# Side-chain changes in a minibinder against NadR

A phenylalanine on one helix of NadR, a transcription repressor from Lactobacillales, marks a site bordered by β-strands and loops. The binder modelled against it is a helical protein of 63 residues. Nothing here is measured: all structures and effects on binding are predictions.

Target sequence: MKATQRRDLLIQTLNQATTPLKATSLAKEFGVSRQIIVGDVAILRASHYDIIATNQGYLLADKATSVDDSRFRGKIVCQHLADQAIEELTIIVNHGGFVENVEVDHPYYGLIKASLQIKQVGDIQDFHAAMDKSAGTMLSSLTNGIHLHTITTSDEATFVAIKADLKAAGILLDEGI

Starting binder: SDDDDLEYILFHLRFGAMRAIKDGDDDEAFEEAIREFEKMPDNPEAQEAIRQLRRRREEARRS

Residues numbered up to 63 are the binder's, and higher numbers are the target's. At the start, binder helix 1 spans the site from Tyr109 to that phenylalanine, Phe127, while helix 2 hydrogen-bonds to the strand bearing Leu111 and Lys113. Each mutant is built from and compared with the reference, the best design so far.

## 1. Ile9Ser + Gly16Phe

In helix 1, Ile9 rests against the target's Tyr109, Ile112 and Leu142, and Gly16 grazes Ser115. After these changes, the binder is predicted to bind far more loosely, and no reliable pose emerges. Serine may leave a hydrophobic patch uncovered, or phenylalanine may crowd the strand.

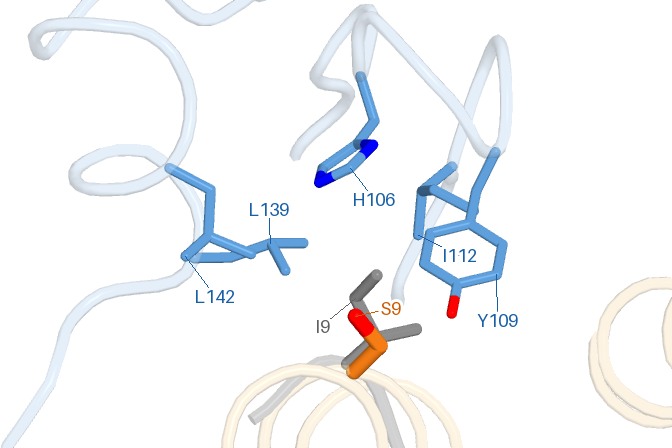
Ile9Ser overlaid on the reference pose near Tyr109, Ile112 and Leu142, with the old side chain gray, the new one orange and target residues blue. Only one of the repeated predictions is pictured each time, with dashes for its possible hydrogen bonds; the description keeps to bonds found in a majority of the models.

## 2. Lys39Phe

Lys39, in helix 2, hydrogen-bonds to the target backbone at Leu111. The mutant is predicted to lower affinity. Phe39 contacts Tyr109 and Ile112, and the binder shifts, bringing Lys22 into a salt bridge with Asp126. These gains apparently fail to repay the lost backbone bond.

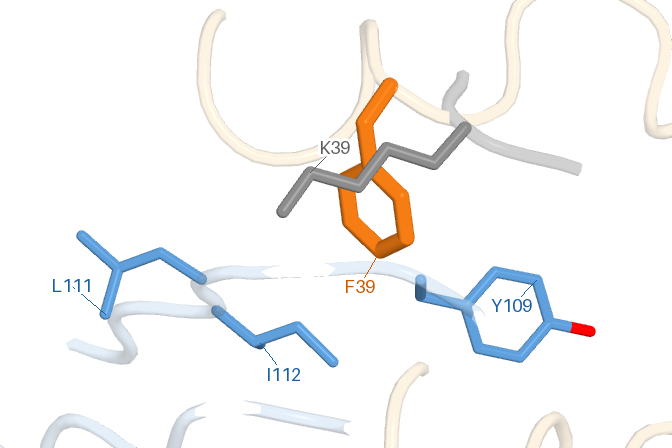
Lys39Phe beside Tyr109, Leu111 and Ile112.

## 3. Arg19Leu + Lys22Leu + Asp23Glu + Glu36Thr

Arg19, in helix 1, pairs with the target's Asp123 and bonds to the backbone of Leu116 and Gln117. Glu36, in helix 2, bonds to the Lys113 backbone, while Lys22 and Asp23 have no lasting partner. When these changes enter the reference, predicted binding declines sharply, leaving no dependable pose. Disrupting two polar anchors at once is a plausible cause.

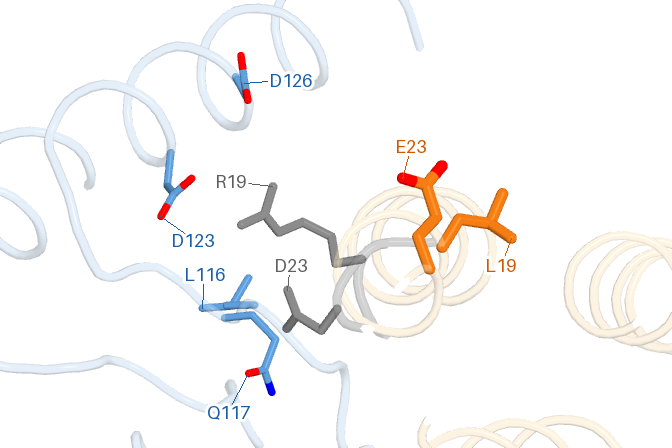
Arg19Leu and Asp23Glu overlaid on the reference pose near Leu116, Gln117, Asp123 and Asp126.

## 4. Gly16Met + Lys39His

Gly16 lies close to the target's Ser115, and Lys39 reaches the Leu111 backbone. Here the pair greatly lowers predicted binding, and the binder cannot be placed with confidence. Methionine may be too large for the gap, or histidine too short for the bond.

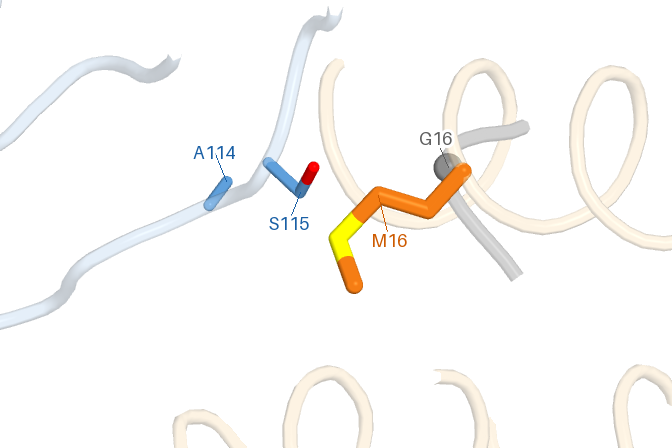
Gly16Met beside Ala114 and Ser115.

## 5. Leu13Arg + Arg19Lys

Leu13, midway along helix 1, covers the target's Ala114, and Arg19 pairs with Asp123. In this binder, the changes strongly reduce predicted binding, and the pose becomes uncertain. Lysine keeps its position's charge, so forcing a charged arginine into a nonpolar contact seems the likelier cause.

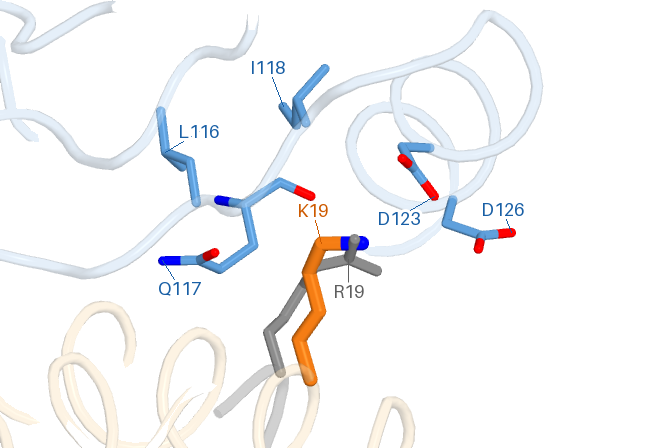
Arg19Lys overlaid on the reference pose near Leu116, Gln117 and Asp123.

## 6. Tyr8Phe + Phe11Trp

In helix 1, Tyr8 touches the target's Thr137, and Phe11 lies against Ala130, Met131 and Ser134. After these changes, the binder is expected to bind much as before. Phe8 extends to Ala135, Met138, Leu139 and Leu142, and Trp11 adds Ala135. This region seems to accept different aromatic rings without rewarding the extra contact.

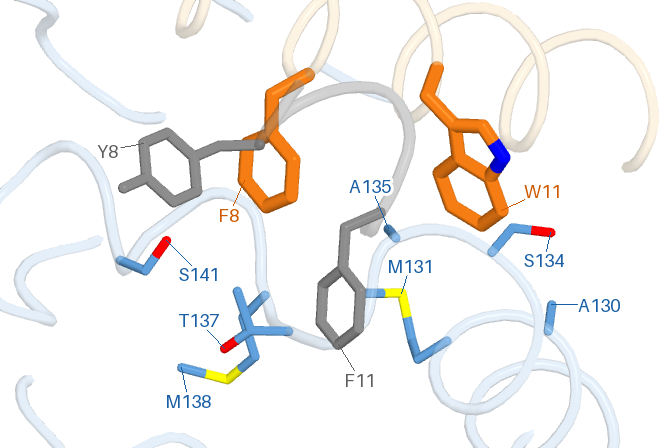
Tyr8Phe and Phe11Trp near Met131, Ser134, Ala135, Thr137 and Met138.

## 7. Gly16Ser

Gly16 only brushes the target's Ser115. The mutant is predicted to enhance affinity greatly and becomes the reference. Ser16 hydrogen-bonds to the Ser115 backbone, and the binder shifts: Leu6 meets His106 and Tyr8 meets Val104, while Asp2 and Asp5 lose their bonds to Tyr109 and His106. Serine probably satisfies a backbone group with little added bulk, and it may also steady the helix.

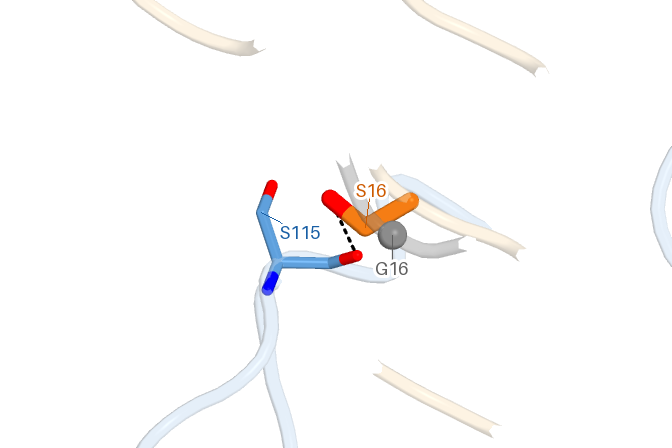
Gly16Ser beside Ser115.

## 8. Ala29Gln

Ala29, in helix 2, makes no persistent target contact. When glutamine is introduced, predicted binding holds steady, and the reference is unchanged. Gln29 reaches the target's Ser115 while Arg19 loses some contact with Gln117, possibly an even trade.

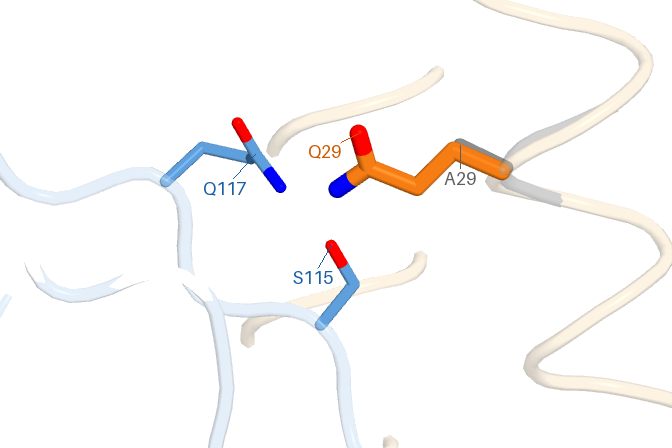
Ala29Gln near Ser115 and Gln117.

## 9. Ser16Glu + Arg19Tyr + Met40Asn + Asn43Met

Ser16 bonds to the target's Ser115, and Arg19 pairs with Asp123. In the loop after helix 2, Met40 touches Tyr109 and Ile112, and Asn43 skims Tyr109. Here the changes sharply lower predicted binding, with no credible pose. Replacing both polar anchors of helix 1 could explain this, although no change is isolated.

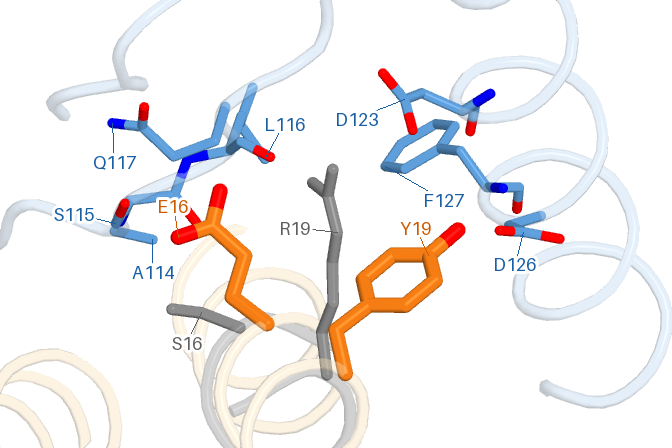
Arg19Tyr and Ser16Glu overlaid on the reference pose near Ser115, Leu116, Gln117 and Asp123.

## 10. Asp4Pro + His12Leu + Arg19Lys + Ala29Gln

At the start of helix 1, Asp4 touches the target's Leu142. His12 sits among Val102, Leu116 and Phe127, Arg19 pairs with Asp123, and Ala29 is free. In this binder, the set boosts predicted binding and is carried forward.

Pro4 meets Ser141, Leu12 contacts Val102 and Phe127, and Gln29 reaches Ser115. Lys19 keeps the salt bridge without arginine's backbone bonds, and Asp3 gains a bond to His106. Leucine plausibly suits its nonpolar surroundings, and proline the first turn of a helix, but neither is tested alone. Lysine's acceptance here adds to the suspicion of Leu13Arg in mutant 5.

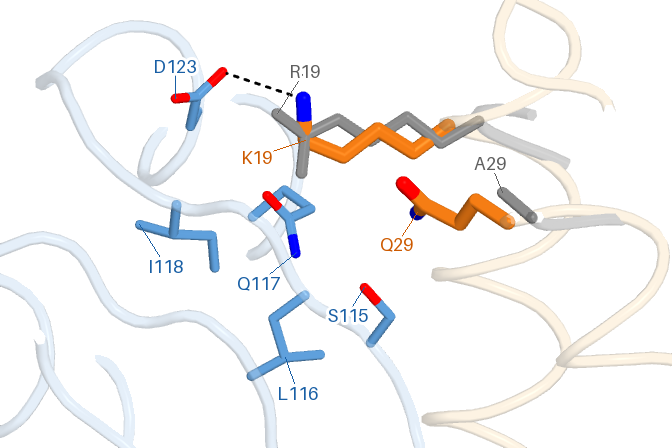
Arg19Lys and Ala29Gln near Ser115, Leu116, Gln117 and Asp123.

## 11. Asp5Leu + Tyr8Trp

In helix 1, Asp5 now touches the target's Asn144, and Tyr8 touches Met138. After these changes, the binder is predicted to bind more tightly, and it becomes the reference. Leu5 settles against Val104 and His106, while Trp8 spans Phe127 and Met138. Either or both may help by burying more hydrophobic surface.

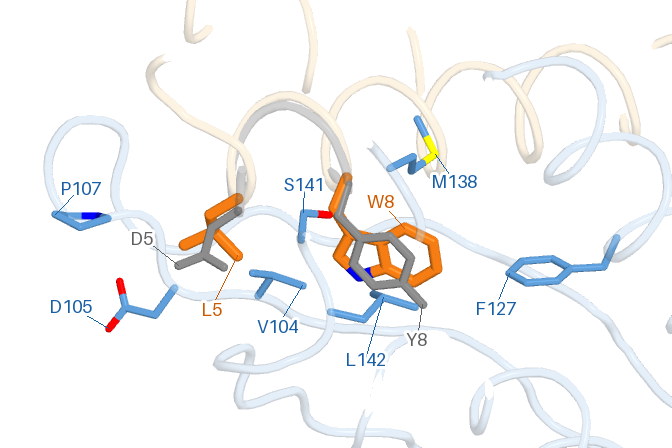
Tyr8Trp and Asp5Leu near Val104, Phe127 and Met138.

## 12. Leu6Ala

Leu6, early in helix 1, leans on the target's His106 and Tyr109. The mutant is predicted to preserve affinity and is not retained. Ala6 scarcely reaches either residue, but Trp8 gains Ala82 and Met131, and Asp42 switches its hydrogen bond from Tyr109 to Tyr108. Leucine's bulk appears dispensable here.

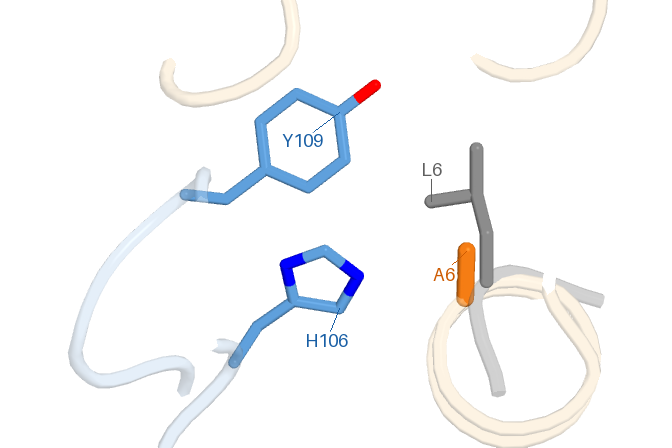
Leu6Ala beside His106 and Tyr109.

## 13. Leu13Phe

Leu13 fits against the target's Ile112 and Ala114. When phenylalanine is introduced, predicted binding declines steeply. Phe13 touches the same residues, but Glu36 and Lys39 lose their backbone bonds to Lys113 and Leu111, and Leu6 leaves His106. The ring probably wedges helix 2 away from the strand.

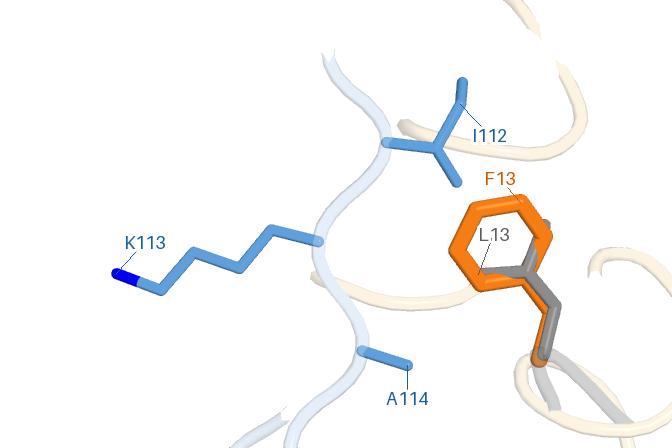
Leu13Phe beside Ile112, Lys113 and Ala114.

## 14. Trp8Lys + Lys22Ala + Gln29Ile + Glu36Gln

Trp8 contacts the target's Phe127 and Met138, Lys22 pairs with Asp126, Gln29 touches Ser115, and Glu36 bonds to the Lys113 backbone. Here the changes keep predicted binding steady, and the reference stands. Lys8 retains Met138 and bonds to His147, Ile29 meets Gln117, and Gln36 preserves the backbone bond. The salt bridge at position 22 disappears, so it is either minor or compensated.

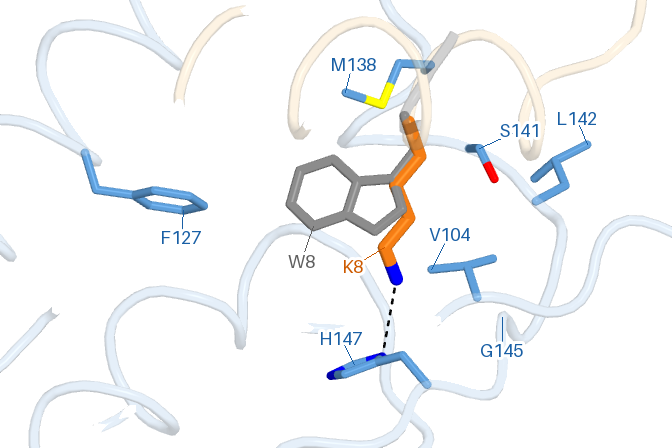
Trp8Lys near Phe127, Met138 and His147.

## 15. Gln52Lys

Gln52, in helix 3, has no regular contact with the target. In this binder, lysine does not appreciably alter predicted binding and is not kept. Lys52 also finds no partner, and only minor contacts vary elsewhere, as expected of a remote position.

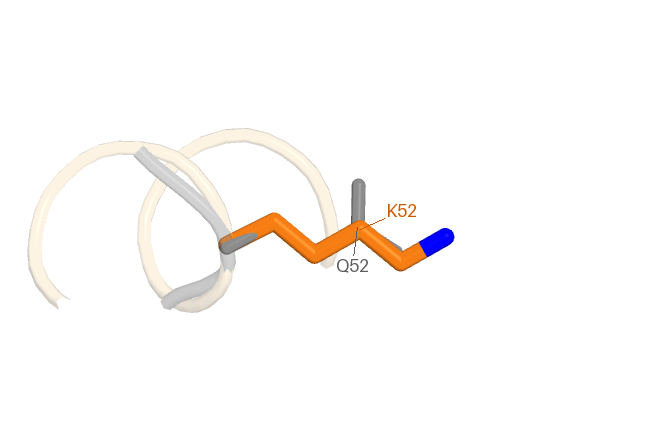
Gln52Lys, with no target residue close enough to be drawn.

## 16. Leu6Glu + Phe11Leu + Gln29Glu + Asp42Ser

Leu6 touches the target's His106 and Tyr109, and Phe11 covers Phe127, Ala130, Met131 and Met138. Gln29 meets Ser115, and the loop residue Asp42 bonds to Tyr109. After these changes, the binder is predicted to bind more loosely. Glu6 and Glu29 form hydrogen bonds to Tyr109 and Ser115, but Ser42 loses its bond, and Leu11 reaches only Met131 and Ser134. Reduced hydrophobic coverage may outweigh the new polar contacts.

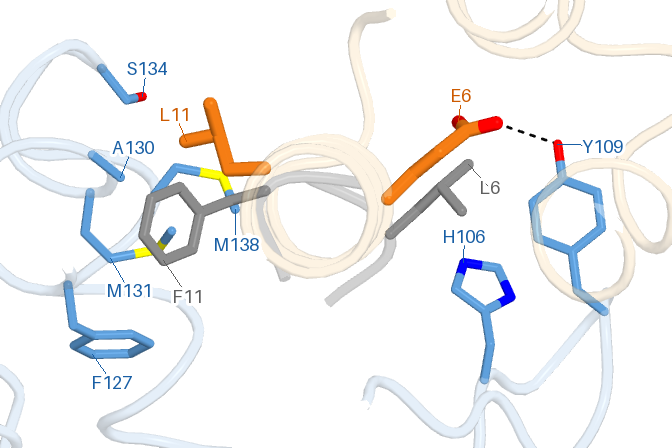
Phe11Leu and Leu6Glu near His106, Tyr109, Phe127, Met131 and Ser134.

## 17. Ile9Tyr + Lys19Gln + Glu36Asp + Asn43Val

Ile9 nestles among the target's Val104, His106 and Ile112. Lys19 pairs with Asp123, Glu36 bonds to the Lys113 backbone, and Asn43 grazes Tyr109. The mutant is predicted to lower affinity greatly. Tyr9 loses Val104, Gln19 cannot form the salt bridge, and Asp36 loses the backbone bond, although Val43 contacts Tyr109. The binder shifts and Leu13 leaves the strand, perhaps through a combination of crowding and lost anchors.

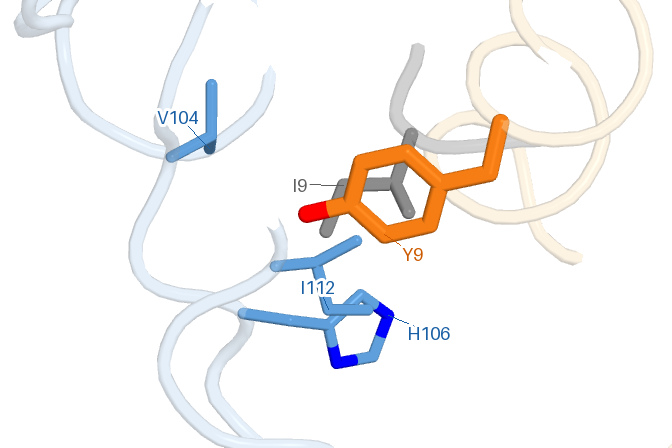
Ile9Tyr beside Val104, His106 and Ile112.

## The resulting design

The best design is mutant 11, carrying Asp4Pro + Asp5Leu + Tyr8Trp + His12Leu + Gly16Ser + Arg19Lys + Ala29Gln. It is predicted to bind far better than the starting binder, with a confidently modelled interface.

Final binder: SDDPLLEWILFLLRFSAMKAIKDGDDDEQFEEAIREFEKMPDNPEAQEAIRQLRRRREEARRS

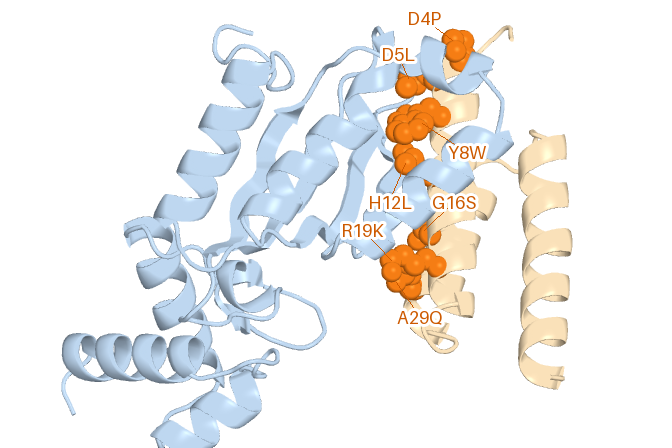
The final complex, with the target pale blue, the binder pale orange and side chains that differ from the start as orange spheres.

## What the predictions favor

The predictions favor a hydrophobic face on helix 1. Binder residues Leu5, Ile9, Leu12 and Leu13 cover the target's Val102, Val104, Ile112 and Ala114, while aromatic rings at 8, 11 and 15 surround Phe127. Most of this rests on contacts and combined changes, and position 8 also tolerates lysine in one combination.

Polar anchors complete the interface. The clearest predicted gain is serine at 16, bonded to the Ser115 backbone. The models also favor lysine or arginine at 19 for Asp123, glutamate or glutamine at 36 for the Lys113 backbone, and lysine at 39 for the Leu111 backbone. Positions 6, 29 and 52, and possibly 22, appear more permissive.

Phenylalanine at 13 or 39 is best avoided, since each lowers predicted binding on its own. Combined changes also caution against large residues at 16, arginine at 13, serine or tyrosine at 9, and loss of the positive charge at 19.